Client: The target is the RRM domain of cytoplasmic polyadenylation element-binding protein 2 from Caenorhabditis briggsae, and the binder is an antibody Fv with a heavy chain (HC) and a light chain (LC). Target sequence: MVAFIGGVPRPLKAVELAHFFEQTYGNVVCVGIDIDNKFKYPRGSGRVAFSNYHAYVQAITDRYIVLDHEDIHKRVEIKPYFF
Starting design, HC then LC: VH: EVQLVQSGAEVKKPGESLNISCKASGYTDPYLRLAWVRQLPGKGLEWMGIIYLLVSVARYSPSFQGQVTISADKSISTAYLQWRSLKASDSAVYYCARVNNEDHSLDLWGRGTLVTVSS VL: QSVLTQPPSVSGAPGQRVTISCAGSSSNLGRGNYVYWYQQLPGTAPKLLIYGNNKRPSGVPDRFSGSKSGTSASLAITGLQAEDEADYYCQSHDRRLPNAIVFGTGTKVTVL

Here is the predicted structure of the unmutated complex.
């Protein structure tokens, strides 16, 4: 169960994204932060794979959440990821 | 049109159990969240918890954790609020409300269920 | 459970402006969470009045307006009418949306 995360703050690392979503919803088995192929900087999006269907459904249903990391408090969007 | 239809008023004694319901009629969105809100006589609104109907997962206010049970039957789009043993202090109006998935507002409310618990 | 603090009552004459304050903390309004406002007419369920700090749902007159700054929020009612006599609640989320709903203490608006 993979979720697309929009509005990911640029300083945020993949492990921090994983930790936040794991603390909020449940076990995360895979995470990625998307990179702009042209400029090699983070694009502001990412992906989170949950191992638990209930965690995935809660995340998708919430749709928006304030991501907290240190001084970062940013609203992110959560959508189903379609391959 | 979507409506939240709550069960009727209840008159109970301390120690009795109670199950009240909130049905979302006309609803087609599978990602429904319903909140339960208590209003004590002459007092303000208190959030009790929310439920994700699709997966029957409830999240509780710390003040209500262990005090009530929130559950759902997604096949009939219905949420429940349950007490094992009512107290006189549970006398209140209980509202259910939809949490809007886009803006998180409580944008649709039931009419409320009056619960009276008297010894 | 945390709470948002509102004045117990405000009053105004018909046609006047009244404002209702909503004081929060760094764990709710100060964390980038939105404020919402609800109107509760006597004997009825609450009704959404303002969402996303300052947005009105369809059917809510533009004489209702909201604002938010830091850990505080405000609802203004201009052109006060008798039908505006009601209880008003601010609401936000604590820490992480949408798992922790928090209401204000409520304000009774009296039309003189």
């Amino acid at each position: 169960m993979v979720a697309f995360i929009g509005g990911v703050p640029r300083p945020l690392k993949a492990v921090e994204l994983a930790h936040f979503f794991e603390q909020t919803y449940g076990n995360v088995v895979c995470v990625g932060i998307d990179i702009d192929n042209k400029f090699k900087y983070p694009r502001g999006s990412g992906r989170v794979a949950f191992s638990n269907y209930h965690a995935y459904v809660q995340a998708i249903t919430d749709r928006y959440i304030v991501l907290d990391h240190e001084d970062i408090h940013k609203r992110v969007e959560i959508k189903p990821y379609f391959f | 049109e979507v409506q939240l239809v709550q069960s009727g008023a209840e008159v109970k004694k301390p120690g009795e159990s109670l199950n009240i319901s909130c049905k979302a009629s006309g609803y087609t969105d599978p990602y429904l969240r319903l909140a339960w809100v208590r209003q004590l006589p002459g007092k303000g609104l208190e959030w009790m918890g929310i439920i994700y109907l699709l997966v029957s997962v409830a999240r509780y206010s710390p003040s209500f954790q262990g005090q009530v049970t929130i559950s759902a039957d997604k096949s009939i789009s219905t949420a429940y609020l349950q007490w094992r043993s009512l107290k006189a202090s549970d006398s209140a109006v209980y509202y259910c409300a939809r949490v809007n998935n886009e803006d998180h507002s409580l944008d649709l409310w039931g009419r409320g269920t009056l619960v009276t618990v008297s010894s | 459970q945390s709470v948002l603090t509102q004045p117990p009552s405000v009053s105004g004459a018909p046609g006047q402006r009244v404002t209702i304050s909503c004081a929060g903390s760094s764990s709710n309004l100060g964390r980038g969470n939105y404020v919402y406002w609800y109107q509760q007419l006597p004997g009825t369920a609450p009704k959404l009045l303002i969402y996303g700090n300052n947005k009105r749902p369809s059917g809510v007159p533009d004489r209702f307006s909201g604002s938010k700054s830091g850990t505080s929020a405000s609802l203004a009612i201009t052109g006060l009418q008798a039908e505006d006599e009601a209880d008003y609640y601010c609401q936000s989320h604590d820490r992480r949306l949408p798992n922790a709903i928090v209401f204000g203490t409520g304000t009774k608006v009296t039309v003189l």

Client: Where does the antibody sit?

Consultant: On a face built from two target helices, including Tyr53, His54, Val57, Gln58, Ile60, Thr61 and Asp62, and from strands carrying Tyr64, Ile65, Val66, Asp68, His73 and Arg75, with Arg63 in a loop between. HC covers mostly the helices, and LC mostly the strands. Structures and outcomes alike are computed: each result is a predicted change in binding, not a measurement. Binder numbering runs sequentially along each chain.

Client: The first design carries two substitutions, HC tyrosine 52 to phenylalanine and LC leucine 97 to tyrosine. What do the old residues do?

Consultant: HC Tyr52, in CDR-H2, rests against target Gln58, Thr61 and Asp62 and hydrogen-bonds to Asp62. LC Leu97, in CDR-L3, only grazes Ile65. Predicted affinity is far lower, and the parent sequence stays. No trustworthy pose emerges, so there are no new contacts to read. Phenylalanine lacks the hydroxyl that can bond to Asp62, which is a likely factor, but LC Tyr97 may share the blame.

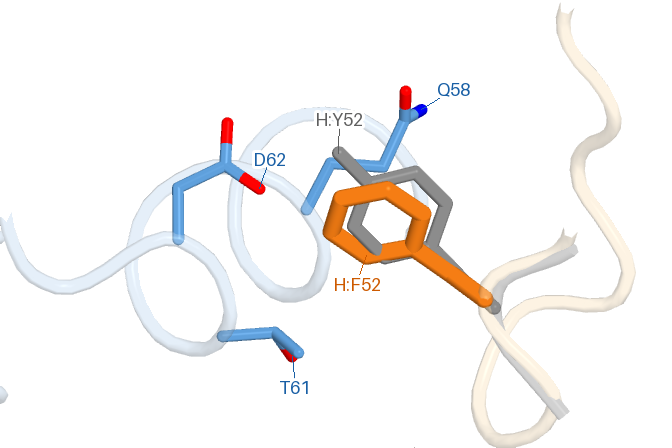
HC tyrosine 52 to phenylalanine, laid onto the earlier pose, near target Gln58, Thr61 and Asp62; the old side chain is gray, the new one orange and the target's residues blue. Here and below, any dashes link polar atoms that lie close in one sampled model; only those that persist from model to model count as bonds in the text.

Client: What about a single substitution, HC leucine 54 to phenylalanine?

Consultant: Leu54 is also in CDR-H2, where it sits against target Val57. The substitution is predicted to be strongly deleterious, so the parent sequence is unchanged. Again the model settles on no reliable pose. The larger aromatic ring may not fit the space leucine fills, though that is only an inference from size.

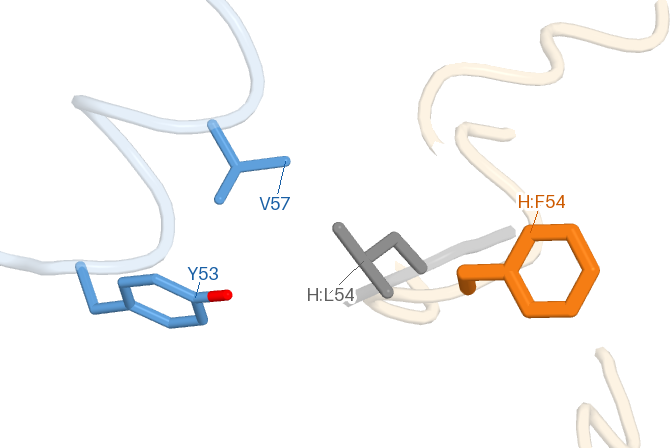
HC leucine 54 to phenylalanine, laid onto the earlier pose, with target Tyr53 and Val57.

Client: Next come HC valine 57 to aspartate and HC asparagine 101 to glycine, together.

Consultant: Val57, in CDR-H2, lies against target His54 and Gln58. Asn101, in CDR-H3, makes only glancing contact with Thr61, Asp62, Arg63 and Tyr64. This design is predicted to bind better and becomes the parent sequence. Asp57 now hydrogen-bonds to His54 and Gln58 while still resting on His54; Gly101 merely skims Asp62 and Arg63. An acidic side chain probably suits these polar neighbors better than valine does, but the pair is not separated, so glycine may contribute too.

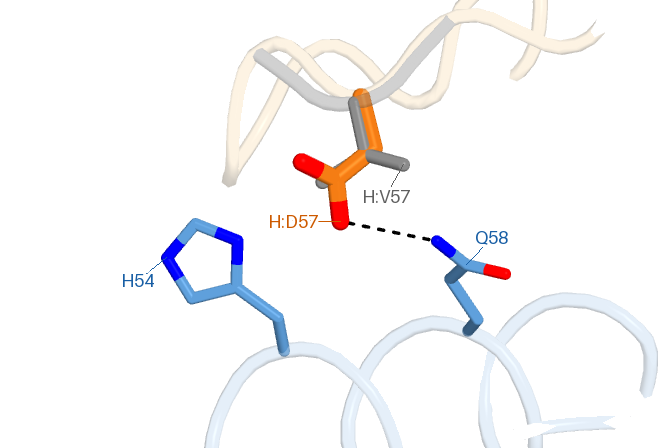
HC valine 57 to aspartate, with target His54 and Gln58.

Client: On that new parent, HC arginine 33 goes to asparagine and HC glycine 101 to glutamine. What is at stake?

Consultant: Arg33, in CDR-H1, sits against target Thr61 and forms a salt bridge with Asp62, while Gly101 has little contact. Predicted affinity is lower, and the parent sequence is kept. Asn33 hydrogen-bonds to Thr61, and Gln101 only brushes its surroundings. The likely cost is charge: neutral asparagine cannot replace the salt bridge to Asp62. Glutamine's share is unknown.

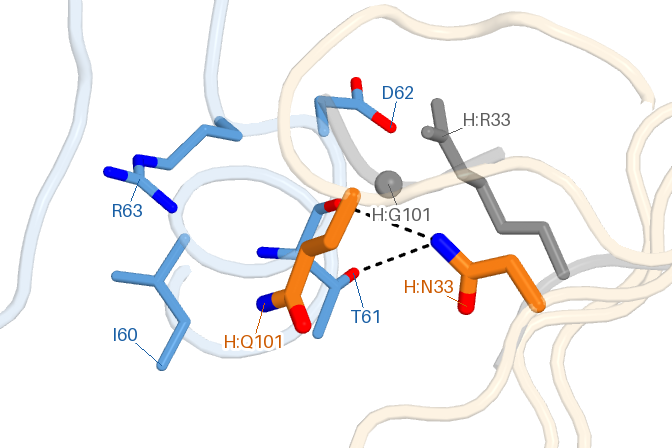
HC arginine 33 to asparagine and glycine 101 to glutamine, with target Ile60, Thr61, Asp62 and Arg63.

Client: Does it matter if the same asparagine 33 comes with HC glycine 101 to tryptophan instead?

Consultant: The parent residues are the same: Arg33 paired with target Asp62, and Gly101 lightly touching Asp62 and Arg63. This version is predicted to bind far worse, and the parent sequence stands. No dependable pose is found. Since Asn33 is common to both designs, the steeper drop follows tryptophan rather than glutamine, and its bulk is the probable reason.

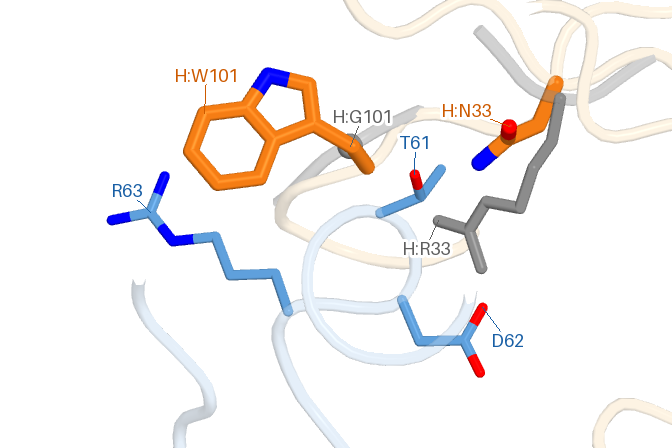
HC arginine 33 to asparagine and glycine 101 to tryptophan, laid onto the earlier pose, with target Thr61, Asp62 and Arg63.

Client: Consider HC valine 55 to proline with HC glycine 101 to asparagine.

Consultant: Val55, in CDR-H2, nestles against target Tyr53, His54 and Val57. Asparagine at 101 is the starting residue returning. The combination is predicted to be highly deleterious and is not carried forward. The pose is lost, so the contacts explain nothing directly. Proline's rigid ring may disturb the loop, but the design does not isolate it from Asn101.

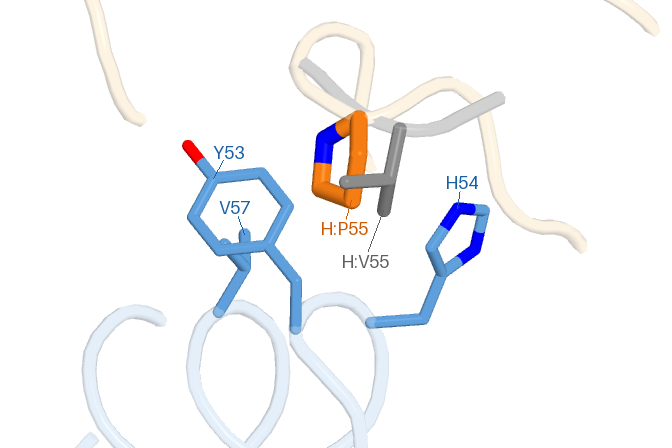
HC valine 55 to proline, laid onto the earlier pose, with target Tyr53, His54 and Val57.

Client: Could histidine serve at HC position 33? The design pairs arginine 33 to histidine with LC tyrosine 34 to lysine.

Consultant: HC Arg33 holds its salt bridge to target Asp62, and LC Tyr34, in CDR-L1, leans on Arg75. The pair is predicted to bind worse, leaving the parent sequence in place. Yet the new contacts look reasonable: His33 hydrogen-bonds to Asp62 and to the backbone of Thr61, and Lys34 forms a salt bridge with Asp68. The whole pose differs, however, and the contacts alone do not explain the loss.

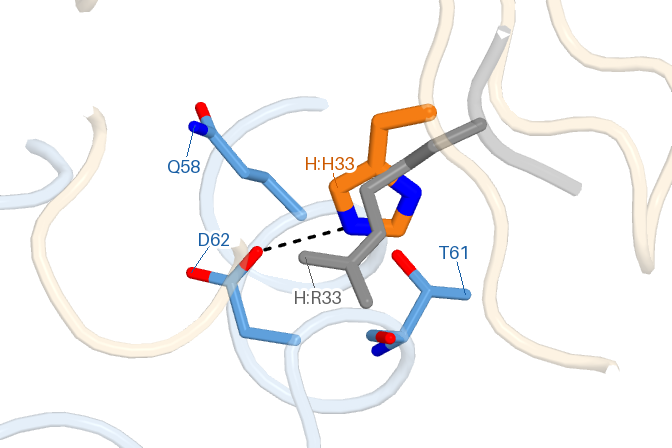
HC arginine 33 to histidine, with target Gln58, Thr61 and Asp62.

Client: Now HC tyrosine 31 to arginine, alongside LC asparagine 99 to arginine.

Consultant: HC Tyr31, in CDR-H1, lies over target Val57, Ile60 and Thr61. LC Asn99, in CDR-L3, hydrogen-bonds to Asp62. Predicted affinity is much lower, and the parent sequence remains. No pose can be trusted here. A charged arginine is probably a poor match for the largely nonpolar patch under Tyr31, although the LC substitution could also be harmful.

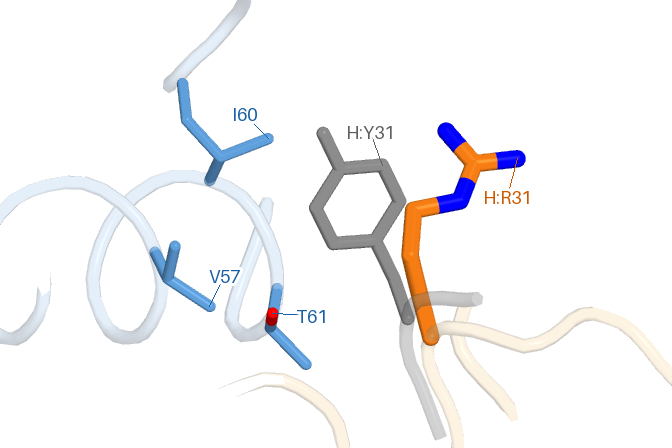
HC tyrosine 31 to arginine, laid onto the earlier pose, with target Val57, Ile60 and Thr61.

Client: LC arginine 96 to glycine stands alone. Is that arginine doing anything?

Consultant: In the starting design this CDR-L3 residue reaches target Phe20 and Thr24, but in the current parent it has no steady contact. The substitution is predicted to be beneficial, and the glycine version becomes the parent sequence. Gly96 itself only skims Ile65 and Val66. Around it, LC Pro98 shifts from Thr24 onto Asp62 and Ile65, and HC His104 rests on Tyr64, while LC Arg95 gives up a salt bridge with Asp68. Removing a large, idle side chain may let the loop sit closer, but that is an inference.

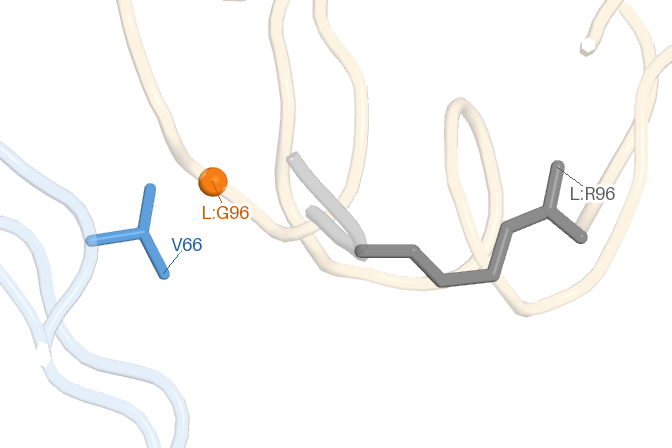
LC arginine 96 to glycine, with the old binder laid onto the new pose, near target Val66.

Client: Another single substitution: HC glutamate 102 to leucine.

Consultant: Glu102, in CDR-H3, forms a salt bridge with target Arg63. Its replacement is predicted to be severely deleterious, so the parent sequence holds. The pose is no longer reliable. Leucine has no charge to offer Arg63, and with nothing else altered, the loss belongs to this position.

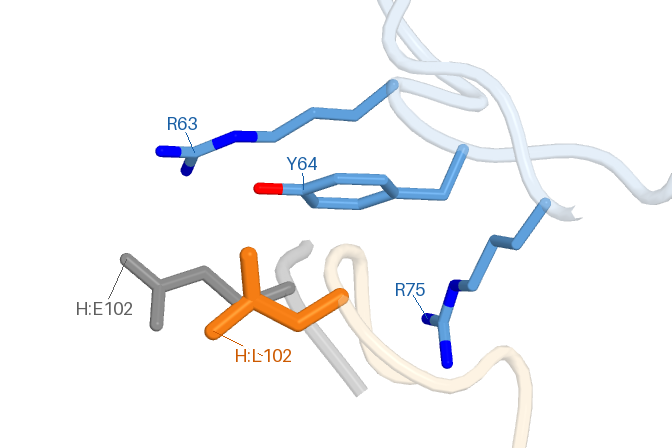
HC glutamate 102 to leucine, with target Arg63, Tyr64 and Arg75.

Client: What if HC aspartate 57 returns to valine, with LC asparagine 99 to proline?

Consultant: HC Asp57 hydrogen-bonds to target His54 and Gln58; LC Asn99 lightly touches Gln58 and Asp62. The design is predicted to bind far worse and is set aside. Val57 still rests on His54 and Gln58 but without the hydrogen bonds, and Pro99 has no steady contact. LC Arg31 also loses its salt bridge with Asp68. Lost polarity at HC 57 is a plausible cause, shared to an unknown degree with the proline.

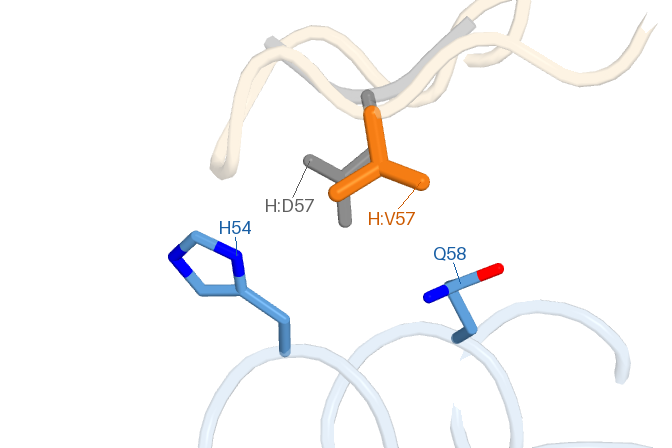
HC aspartate 57 to valine, with target His54 and Gln58.

Client: HC tyrosine 52 to phenylalanine comes back, this time with HC glycine 101 to serine.

Consultant: Tyr52 still bonds to target Asp62 and rests on Gln58 and Thr61, and Gly101 barely meets the surface. Predicted affinity falls sharply once more, and the parent sequence is retained. No firm pose results. Phenylalanine 52 has now failed beside two different partners, which strengthens the case for the tyrosine hydroxyl without isolating it.

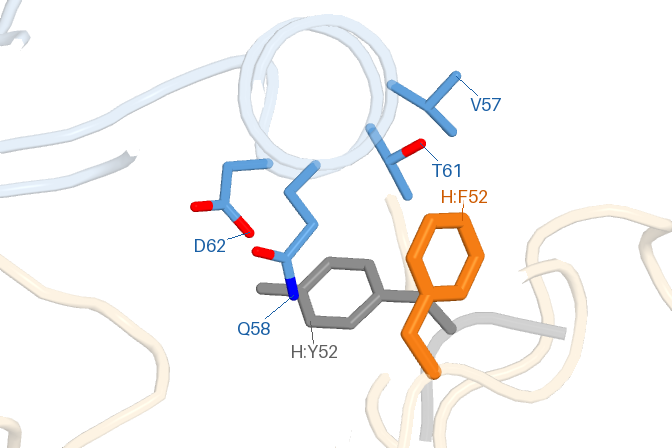
HC tyrosine 52 to phenylalanine, with target Val57, Gln58, Thr61 and Asp62.

Client: On the light chain, asparagine 99 goes to histidine and isoleucine 101 to leucine.

Consultant: Both are in CDR-L3. Asn99 has slight contact with target Gln58 and Asp62, and Ile101 has none that lasts. Together they are predicted to be beneficial, and this design is the new parent sequence. His99 hydrogen-bonds to Asp62, whereas Leu101 still lacks steady target contact. Histidine's polar ring, which can carry positive charge, plausibly suits acidic Asp62, but any effect of leucine is not separated.

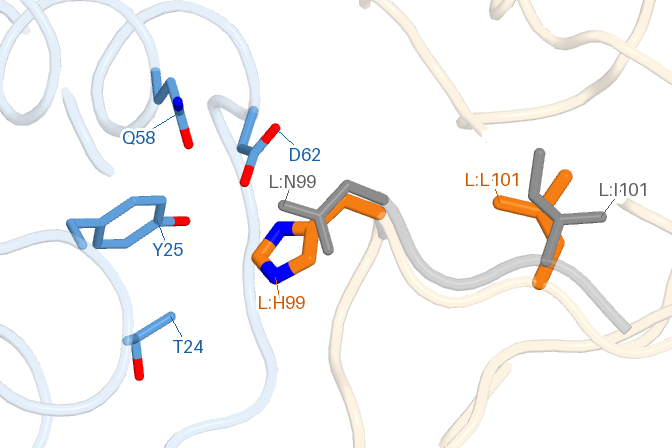
LC asparagine 99 to histidine and isoleucine 101 to leucine, with target Thr24, Tyr25, Gln58 and Asp62.

Client: Then LC asparagine 33 to arginine with LC tyrosine 34 to threonine?

Consultant: In CDR-L1, Asn33 grazes target Val66 and Arg75, and Tyr34 rests on Arg75. The pair is predicted to be neutral, so the parent sequence is not replaced. Arg33 gains a salt bridge with Asp68, but neighboring LC Arg31 loses its own, and Thr34 touches nothing steadily. One positive charge seems to take over from another, which would fit the absence of net change.

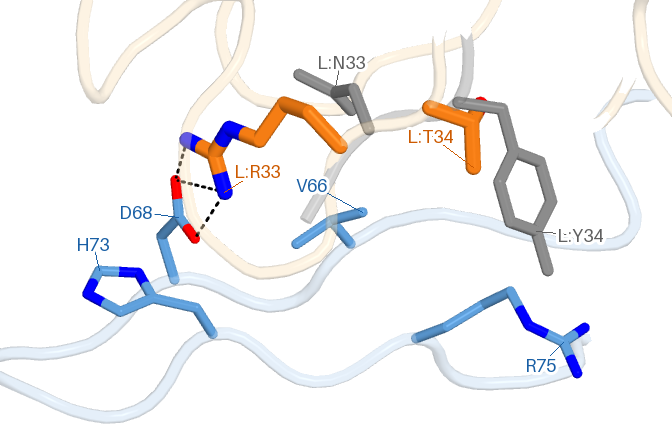
LC asparagine 33 to arginine and tyrosine 34 to threonine, with target Val66, Asp68, His73 and Arg75.

Client: How does HC arginine 59 to glutamine fare, with HC glycine 101 to asparagine?

Consultant: Arg59, in CDR-H2, hydrogen-bonds to target Gln58 and to the backbone of Thr24; Gly101 has only faint contact. This is predicted to bind far worse, and the parent sequence continues. The model gives no reliable pose. Glutamine is shorter and uncharged, so it may not reach both partners, though Asn101 is a possible contributor.

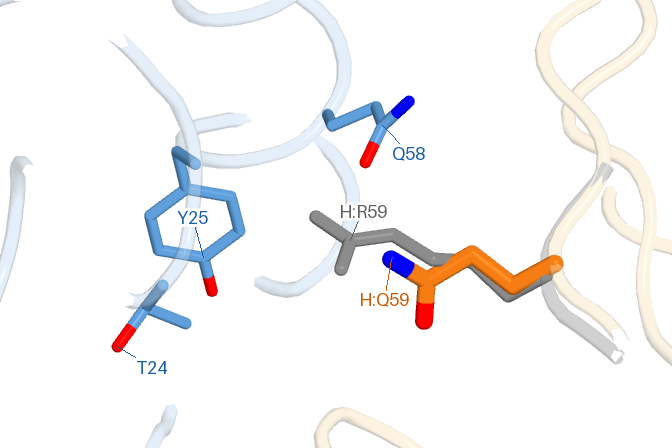
HC arginine 59 to glutamine, laid onto the earlier pose, with target Thr24, Tyr25 and Gln58.

Client: And HC aspartate 57 to threonine, with LC arginine 95 to glycine?

Consultant: Asp57 hydrogen-bonds to target His54 and Gln58, while LC Arg95 lightly touches Val66 and Asp68. Predicted affinity is lower, and the parent sequence survives. Thr57 keeps a hydrogen bond to His54 but only rests against Gln58. Threonine is polar yet uncharged, so it probably replaces aspartate only in part; losing LC Arg95 may matter as well.

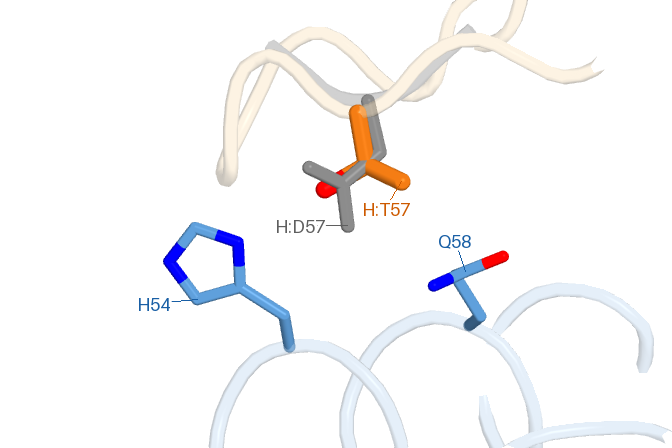
HC aspartate 57 to threonine, with target His54 and Gln58.

Client: Which sequence stands at the end?

Consultant: The best design is the parent carrying HC Asp57 and Gly101 with LC Gly96, His99 and Leu101. It is predicted to bind far better than the starting design, with moderate confidence in its interface. Final design, HC then LC: VH: EVQLVQSGAEVKKPGESLNISCKASGYTDPYLRLAWVRQLPGKGLEWMGIIYLLVSDARYSPSFQGQVTISADKSISTAYLQWRSLKASDSAVYYCARVNGEDHSLDLWGRGTLVTVSS VL: QSVLTQPPSVSGAPGQRVTISCAGSSSNLGRGNYVYWYQQLPGTAPKLLIYGNNKRPSGVPDRFSGSKSGTSASLAITGLQAEDEADYYCQSHDRGLPHALVFGTGTKVTVL

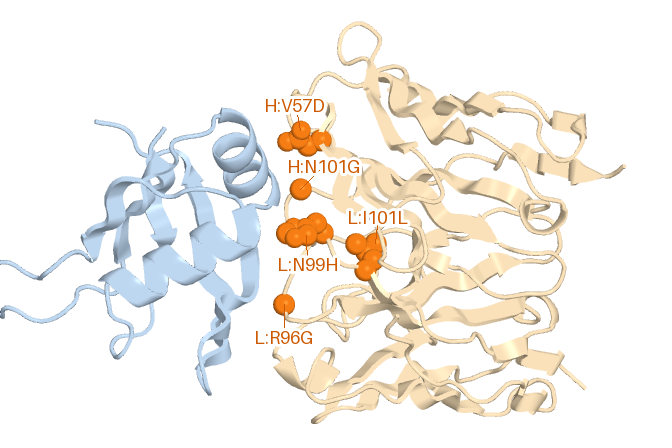
The whole final complex, with the target pale blue, the binder pale orange and the side chains that differ from the start shown as orange spheres.

Client: What does this target want from a binder?

Consultant: The predictions favor complementary charge around the target's Asp62 and Arg63. Glutamate at HC 102 answers Arg63, and its loss is costly on its own. Arginine at HC 33 answers Asp62; asparagine and histidine there both appear in weaker designs, always with a partner. Tyrosine at HC 52 and histidine at LC 99 also bond to Asp62.

Along the helices, the predictions favor a snug aliphatic side chain at HC 54, where phenylalanine alone is harmful, and probably valine at HC 55 and an aromatic at HC 31. Aspartate is the best residue seen at HC 57, ahead of valine and threonine, and arginine looks preferable at HC 59, though partners cloud these comparisons.

Glycine at LC 96 is favored over a bulky arginine. Glycine at HC 101 is the safest choice so far: every replacement sits in a losing design, but never alone. In CDR-L1, a positive charge near Asp68 seems useful, and its exact position looks flexible. What to avoid is extra bulk at tight spots, and giving up a charged or hydrogen-bonding side chain that already has a partner on the target.